# Fitting a minibinder to a mixed surface on a globin

This site on a globin family protein from Alphaproteobacteria places exposed hydrophobic side chains next to charged ones. A binder must cover the former without stripping water from the latter and leaving them unpaired.

Target sequence: MQREQIILVQDTWQHVLPIAEVAADLFYERLFEIDPNVKALFENADLSAQKGKLLQMLAATIADLHAPATLFRDLEELGHRHATYGVQPEHYDLVGKALLWTLEKGLADIWSIEVREAWAAAYGLIAQKMLKGAARAEMGDDYVQAYRNGLR

Starting binder, 64 residues: SDRRLLQEAIEAVRNGASIEELRKIVEKVKDRVVKRILEYMLKNPEKFSKRGMIEYIRRLKRQV

In silico complex, binder last:
């Protein structure tokens, strides 16, 4: 991920923050619209609490894009836990699609091809590290590469 | 049209319209996502300056 892309993600994130709560609502609604079966992964969840955790995790991840060592470890641990919940590699693609759609709507006329590519790269990195954590008991990086190619 | 309604909302904010007056404009908006963002802004007025609200609505108008 290039430095210009990191800066662009961080700058545009500042424009999302005032509406982050409704953006999180729109994200989950879009995710369930794309694939209603994903909703089963949240059947026992308090969605209000899940939105708070999502926003905190995303804010921390975006802030740490310049300093990746601790961030990547945390993402790998998070990915390992989600795999125990039944999250599959294809679910990361659905999340990526919902995220980019939500950012497009929330950023409005700020959304450009460069902003989209920067956010796709940031999400691709996040997904790569989470999938690495999920695949720890399985073979290699093949899942991560297949996911990145599909997100493109 | 949603574009006309958003322009109406911009003028209402500029002219000091109440939250209730703004809500009446917003409830007519057809684009579900645009409506949800506007409703959030009206429920959380302390998070937005008058200028900031106008600029955000202007951005949404360009996209509809």
């Amino acid at each position: 991920m290039q430095r210009e892309q990191i800066i662009l993600v961080q700058d545009t994130w500042q424009h999302v923050l005032p509406i982050a709560e409704v953006a999180a609502d729109l994200f989950y609604e879009r995710l369930f619209e794309i694939d209603p079966n994903v909703k089963a992964l949240f059947e026992n969840a308090d969605l209000s609490a899940q939105k708070g955790k999502l926003l905190q995790m995303l804010a921390a991840t975006i802030a740490d894009l310049h300093a990746p060592a601790t961030l990547f470890r945390d993402l790998e641990e998070l990915g390992h836990r989600h795999a125990t919940y039944g999250v599959q590699p294809e679910h990361y693609d659905l999340v990526g699609k919902a995220l980019l759609w939500t950012l497009e709507k929330g950023l409005a006329d700020i959304w450009s091809i460069e902003v989209r590519e920067a956010w796709a790269a940031a999400y691709g990195l996040i997904a790569q590290k989470m999938l690495k954590g999920a695949a720890r008991a399985e073979m290699g990086d093949d899942y991560v590469q297949a996911y990145r190619n599909g997100l493109r | 049209s949603d574009r006309r309604l958003l322009q109406e909302a911009i003028e209402a904010v500029r002219n000091g319209a109440s939250i209730e007056e703004l809500r009446k404009i917003v409830e007519k908006v057809k684009d579900r996502v645009v409506k949800r963002i506007l409703e959030y802004m009206l429920k959380n007025p302390e998070k937005f300056s008058k200028r900031g609200m106008i600029e955000y609505i202007r951005r949404l108008k360009r996209q509809v």

All structures and effects on binding here are estimates from a prediction model, not measurements.

At the start, binder helix 3 lays Val33, Ile37 and Tyr40 across a patch that includes target Ile19, Val22, Leu26 and Trp101. Binder Arg32 and Arg36 pair with target Glu29, and binder Lys47 with target Glu21, while helix 4 reaches the target loop around Asp109. Each mutant of the binder is made from the best design so far, called the reference, and compared with it.

## Lys61→Arg

Taken alone, Lys61→Arg is predicted to leave binding about as tight as before. The exchange keeps a positive charge on helix 4, and neither side chain has a lasting contact with the target. The starting design remains the reference.

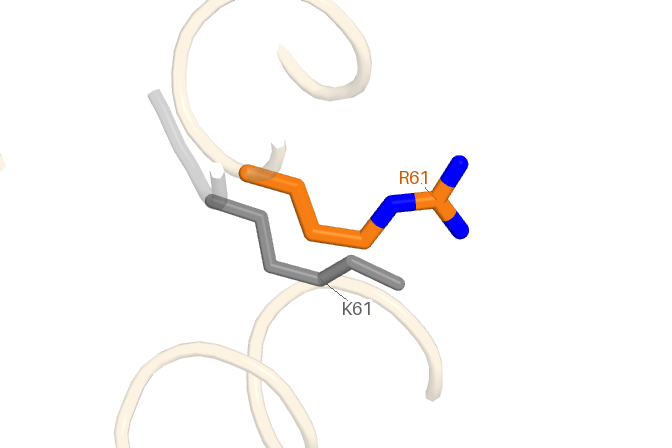
Lys61→Arg, with the old side chain gray and the new one orange; target residues, blue in the close-ups, are here too distant to be drawn. In every panel, a dashed line is a polar contact in that particular model; a bond that most other predictions lack is treated as absent in the text.

## Gln7→Arg

For Gln7→Arg, the predicted outcome is a gain of affinity. Neither glutamine nor arginine at this helix 1 position touches the target consistently, so the contacts do not explain the gain. Arg7 is carried forward in the new reference.

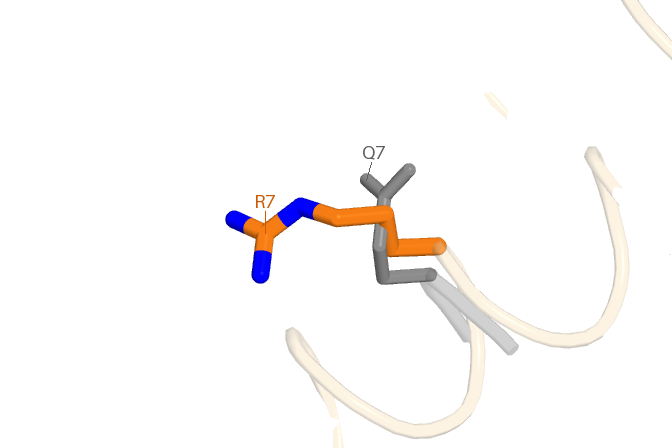
Gln7→Arg, with no target residue near enough to draw.

## Arg36→Glu + Arg59→Glu + Leu60→Val

This mutant's predicted engagement fades sharply, and the model cannot place it reliably. In the reference, Arg36 forms a salt bridge with target Glu29, while Arg59 hydrogen-bonds to target His15 and rests against Asp109 and Ile110. Binder Leu60 only grazes the target. Both charge reversals would put a carboxylate near an acidic target residue, so repulsion is a plausible cause, though no mutation is isolated. The reference stands.

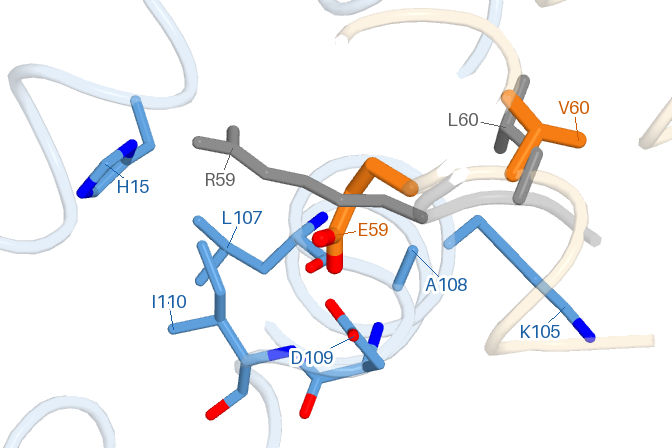
Arg59→Glu and Leu60→Val, laid onto the reference pose, near target His15, Lys105, Ala108, Asp109 and Ile110.

## Arg23→Glu + Arg36→Met

The model suggests that this pair may well bind less tightly than the reference. Met36 trades the salt bridge for packing against target Val22, Leu26 and Glu29, and binder Ile37 also reaches target Leu26. Position 23, on helix 2, stays clear of the target. The lost ion pair or the binder's reduced positive charge could outweigh the added packing, but the two mutations cannot be separated. Neither is kept.

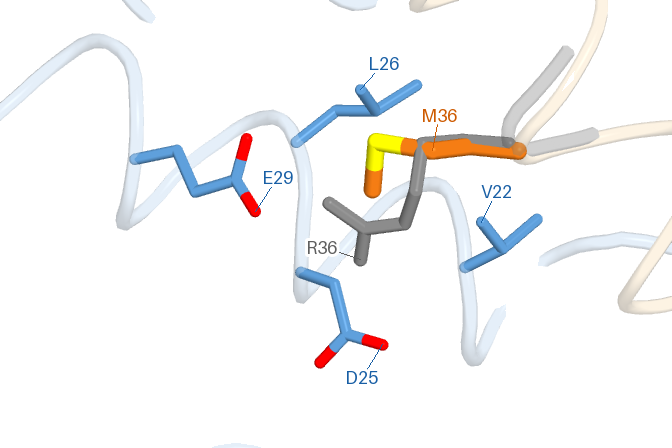
Arg36→Met beside target Val22, Asp25, Leu26 and Glu29.

## Tyr40→Asp + Tyr56→Phe + Arg62→Met

The predicted outcome here is a large loss of affinity, with no dependable binding geometry. Tyr40 covers target Ile19, Glu21 and Val22 and hydrogen-bonds to that glutamate; aspartate would remove the cover and set acid against acid. Phe56 lacks the hydroxyl that bonds to the backbone of target Gly106, and Met62 removes a positive charge beside target Asp109. Any of these may contribute, and all are dropped.

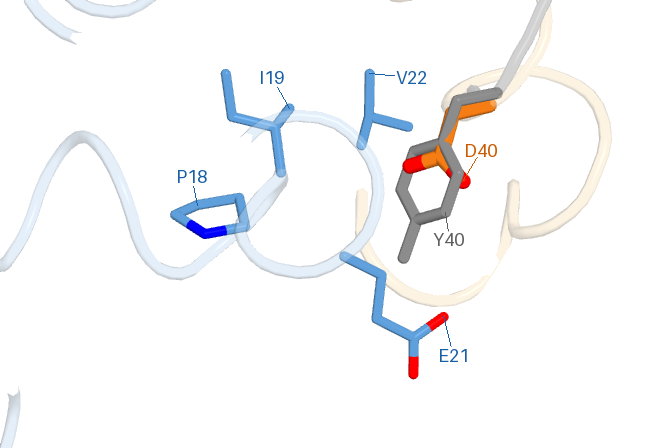
Tyr40→Asp beside target Pro18, Ile19, Glu21 and Val22.

## Tyr40→Pro + Arg59→Glu + Arg62→Phe

Engagement likely collapses for this mutant, for which the model finds no convincing complex. Proline removes the ring lying over target Ile19 and Val22 and, lacking a backbone NH, may distort helix 3. Binder Arg59 and Arg62 both lie against target Asp109, and neither replacement complements that acid. The reference is unchanged.

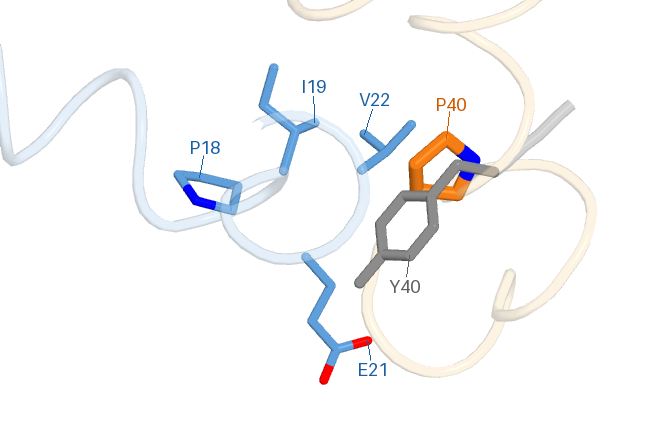
Tyr40→Pro, laid onto the reference pose, with target Pro18, Ile19, Glu21 and Val22.

## Met41→Ile + Lys47→Leu + Val64→Ala

Taken together, these mutations are predicted to make binding far tighter. Ile41, on helix 3, meets target Ile19, whereas methionine has no steady partner. Leu47, in the following loop, gives up the salt bridge to target Glu21 and settles against Pro18. Binder Ala64 just brushes target Gln56, where valine makes no regular contact.

The whole binder also shifts. Tyr40 loses its hydrogen bond, and Phe48 and Tyr56 leave target Ile19. Helix 1 joins the interface, with Arg3 and Leu6 against target Ala108 and Arg7 against target Asp109. Hydrophobic cover of the target's Pro18 and Ile19 loop plausibly favors this new seating. The triple mutant becomes the reference.

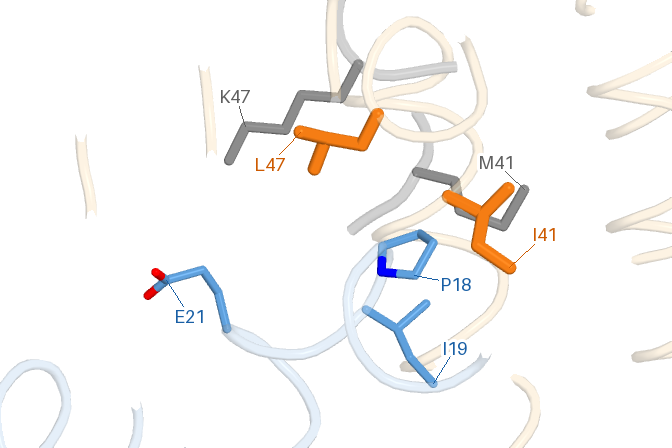
Lys47→Leu and Met41→Ile around target Pro18, Ile19 and Glu21.

## Ile41→Lys + Leu60→Met

For this pair the prediction is a large loss of affinity, and the binder's placement becomes uncertain. Ile41 lies on target Ile19, and Leu60 now lies on target Leu55. Lysine would bring a charge against a nonpolar side chain, presumably at a cost in desolvation, while the more flexible methionine may fit less snugly than leucine. Neither mutation is retained.

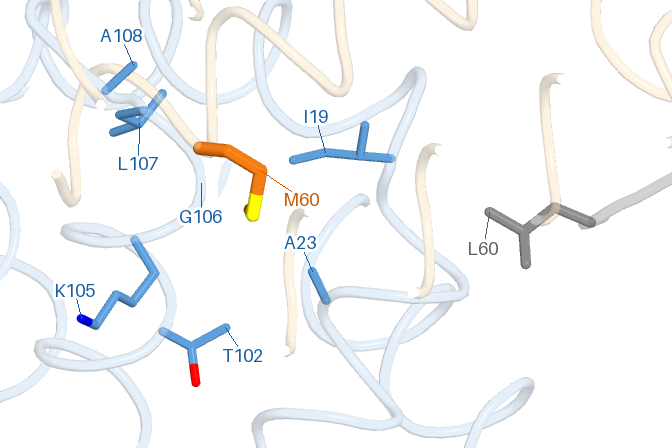
Leu60→Met, laid onto the reference pose, with target residues including Ile19, Ala23, Thr102 and Lys105.

## Arg3→Ile + Tyr40→Val + Ala64→Asn

Modelled engagement falls steeply in this mutant, leaving no trustworthy pose. Arg3 hydrogen-bonds to the backbone of target Ala108 and Trp111, which an isoleucine side chain cannot do. Val40 is hydrophobic but probably too short to span target Ile19, Glu21 and Val22 as tyrosine does. Binder Ala64 has little contact to lose, although asparagine's share is unknown. The reference stays.

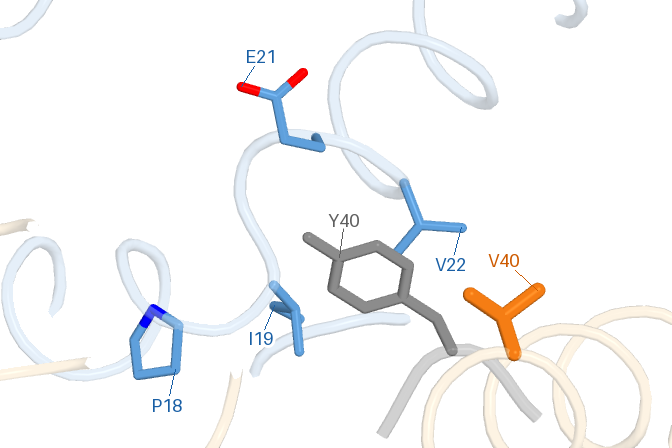
Tyr40→Val, laid onto the reference pose, near target Pro18, Ile19, Glu21 and Val22.

## Asn15→Arg

Taken alone, the Asn15→Arg mutant is expected to bind about as tightly as the reference. This helix 1 position has no stable target partner before or after, which suggests that extra positive charge is not automatically useful. Asn15 stays.

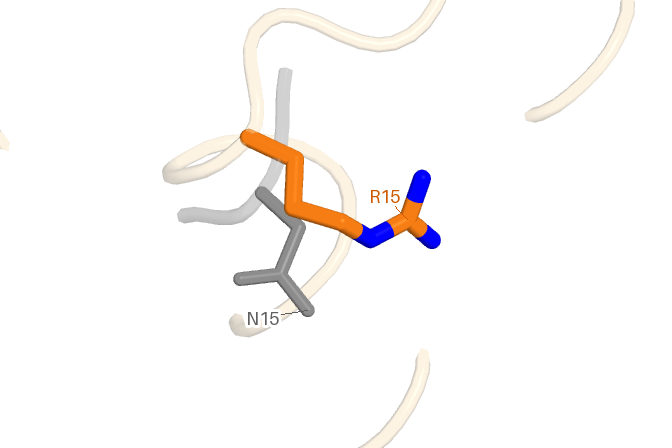
Asn15→Arg, with the target too far away to appear.

## Arg7→Lys + Asp31→Tyr

The predicted outcome is a large drop in affinity, without a well-defined complex. In the reference, Arg7 forms a salt bridge with target Asp109, and the binder's loop residue Asp31 forms another with target Lys105. Lysine preserves the charge but not the reach or flat guanidinium group of arginine, while tyrosine abolishes its ion pair outright. Either could be responsible, and both are discarded.

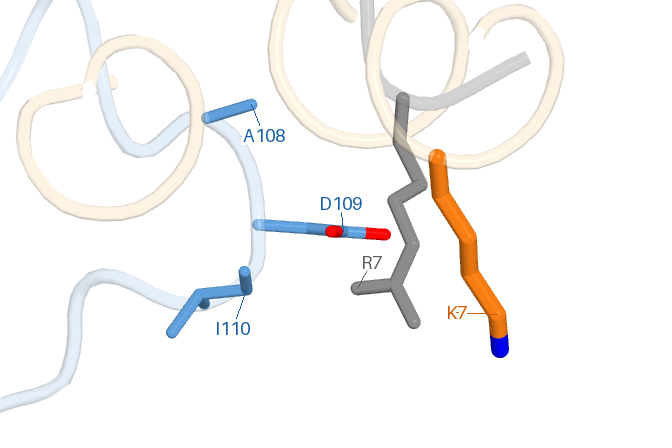
Arg7→Lys, laid onto the reference pose, beside target Ala108, Asp109 and Ile110.

## Arg3→Glu + Arg7→His + Arg14→His

This mutant's computed engagement weakens greatly, and no reliable pose emerges. Glu3 cannot donate arginine's hydrogen bonds to the target backbone and would sit near target Asp109. His7, shorter and mostly neutral, is a poor salt-bridge partner for the same acid. Binder Arg14 has no regular contact, so the changes facing the target loop are the likelier causes. None is carried forward.

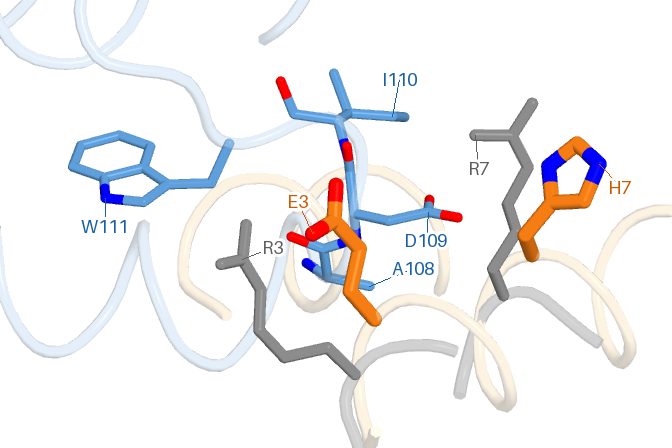
Arg3→Glu and Arg7→His, laid onto the reference pose, by target Ala108, Asp109, Ile110 and Trp111.

## Ile10→Val + Ile54→Arg

By prediction, this mutant may well bind more tightly than the reference. Position 10 on helix 1 and position 54 on helix 4 make no persistent target contact in either form. An effect on the binder's own helix packing is conceivable, but the interface offers no explanation. Both mutations enter the reference.

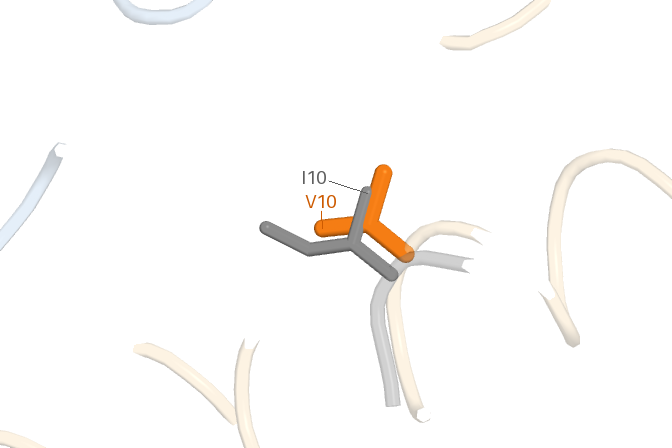
Ile10→Val, with no target residue within drawing distance.

## Leu47→Lys

For Leu47→Lys, the predicted outcome is a large loss of affinity. Restoring lysine exchanges the contact with target Pro18 for the original salt bridge to target Glu21. Binder Tyr40 regains its hydrogen bond, Phe48 returns to target Ile19, and Tyr56 meets target Leu17. However, Tyr56 loses its hydrogen bond to target Glu21, and Leu60 leaves target Gly52 and Gln56.

This single reversion isolates position 47, and leucine is kept. An exposed salt bridge competes with water and may be worth less than nonpolar contact that helps seat the rest of the binder.

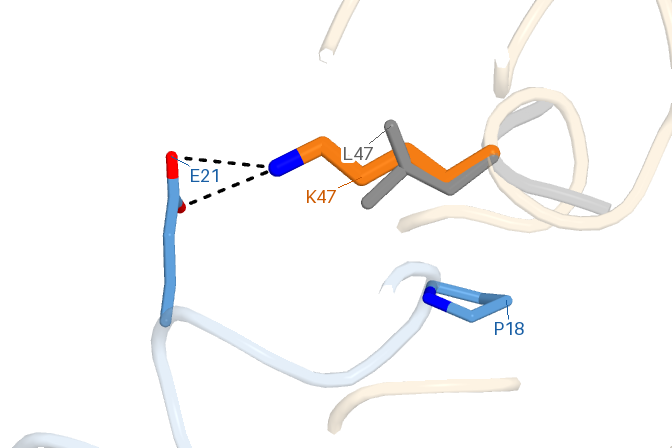
Leu47→Lys with target Pro18 and Glu21.

## Arg36→Met + Leu38→Val

Engagement in the model likely remains steady for this pair. Met36 still touches target Leu26 but loses the salt bridge to target Glu29, which binder Arg32 takes up. Position 38, also on helix 3, stays off the interface. The neighboring arginine may compensate, so Arg36 appears replaceable in this setting. With no clear gain, the reference is unchanged.

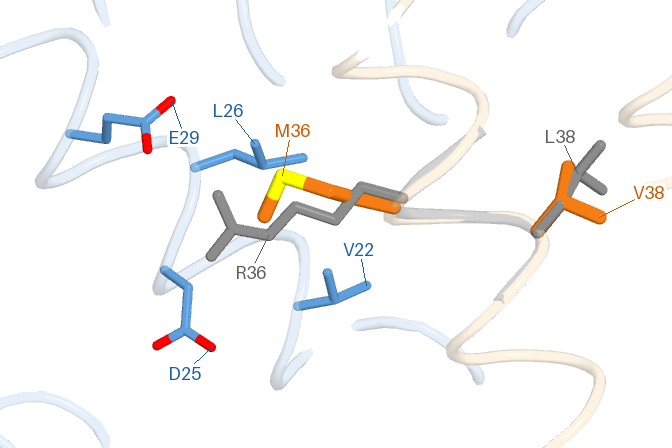
Arg36→Met and Leu38→Val with target Val22, Asp25, Leu26 and Glu29.

## Lys61→Arg in the shifted pose

Taken alone, Lys61→Arg again gives predicted binding about as tight as the reference. Position 61 now skims target Gln56, but lysine and arginine do so equally lightly, and the site seems indifferent between them. Lys61 stays.

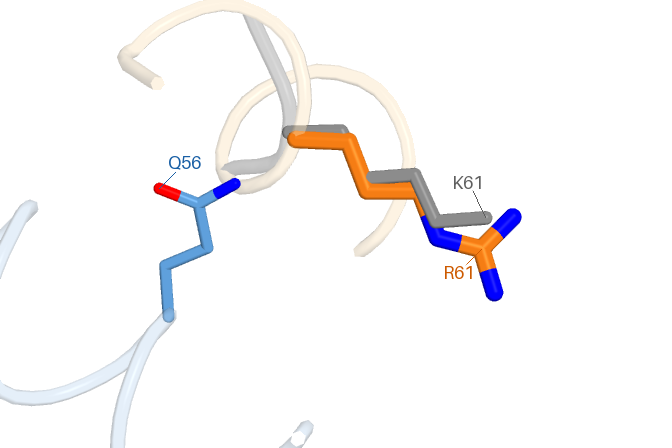
Lys61→Arg beside target Gln56.

## Val33→Ala + Phe48→His

The prediction for this pair is a large loss of affinity. Both positions keep their partners: target Leu26, Trp101 and Lys105 for Ala33, and target Pro18 for His48. Elsewhere, Asp31 gains packing against target Lys105, but Tyr56 loses its packing against target Glu21, and Leu60 withdraws from target Gly52 and Leu55. Alanine fills less space and histidine is more polar, so the same partners may be covered less well. Neither is adopted.

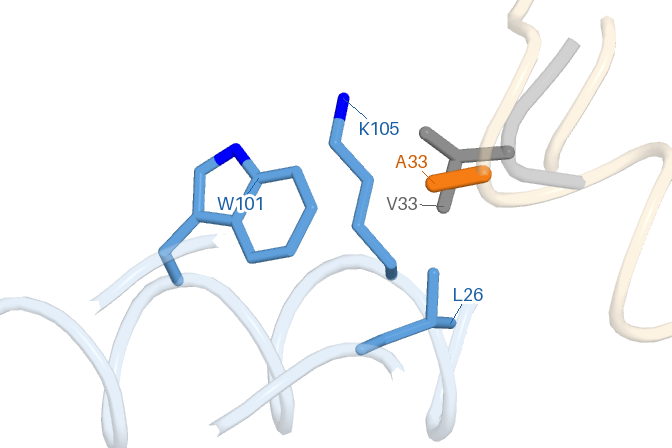
Val33→Ala against target Leu26, Trp101 and Lys105.

## Val33→Tyr + Ile37→Glu + Tyr56→Phe

Predicted engagement fades severely here, and the model settles on no credible arrangement. Tyrosine may be too bulky for valine's place against target Leu26 and Trp101. Glu37 would put a charge where isoleucine covers target Ile19 and Leu26, a cost that nearby target Lys105 may not repay. Phe56 cannot hydrogen-bond to target Glu21. The individual effects are unresolved, and the reference stands.

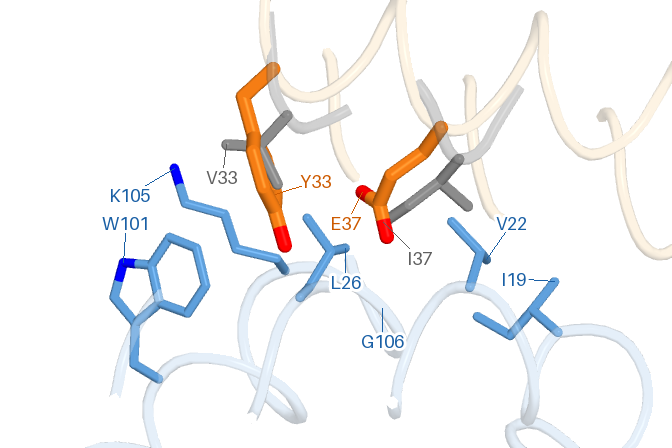
Ile37→Glu and Val33→Tyr, laid onto the reference pose, among target Ile19, Val22, Leu26, Trp101 and Lys105.

## The resulting design

The best design carries Gln7→Arg + Ile10→Val + Met41→Ile + Lys47→Leu + Ile54→Arg + Val64→Ala. It is predicted to bind far better than the start, and its interface is modelled with confidence.

Final sequence: SDRRLLREAVEAVRNGASIEELRKIVEKVKDRVVKRILEYILKNPELFSKRGMREYIRRLKRQA

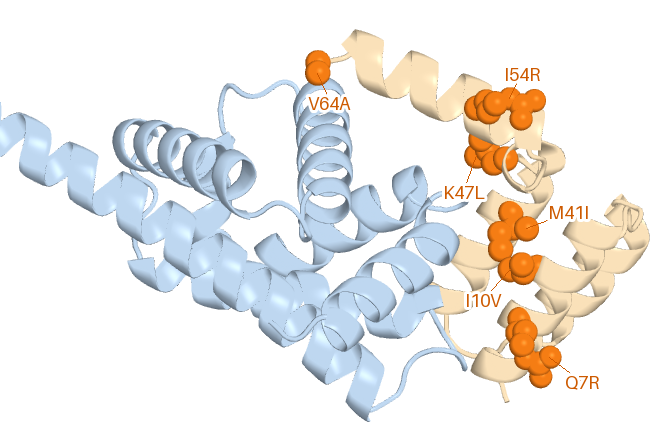
The final complex, with the target pale blue, the binder pale orange and side chains that differ from the start as orange spheres.

## What this target wants from a binder

The predictions favor a hydrophobic center. Medium-sized aliphatic side chains at binder positions 33, 37 and 41 cover target Ile19, Leu26 and Trp101, while binder Tyr40 spans target Ile19, Glu21 and Val22. Binder Leu47 and Phe48 lie on target Pro18, and leucine over lysine at 47 is the best-isolated preference in this center. On helix 4, Met53 and Ile57 meet target Leu17, and Leu60 reaches target Leu55.

Around this center, they favor complementary polar groups: Arg3 and Arg7 at the target's Asp109 loop, Asp31 opposite target Lys105, the Tyr56 hydroxyl toward target Glu21, and an arginine at 36 or 32 for target Glu29.

They disfavor charges on the hydrophobic patch, acids facing target acids, a marked size change at 33, and loss of the ring at 40. Most of these warnings come from combined mutations, so they are less certain for any one residue than as a pattern.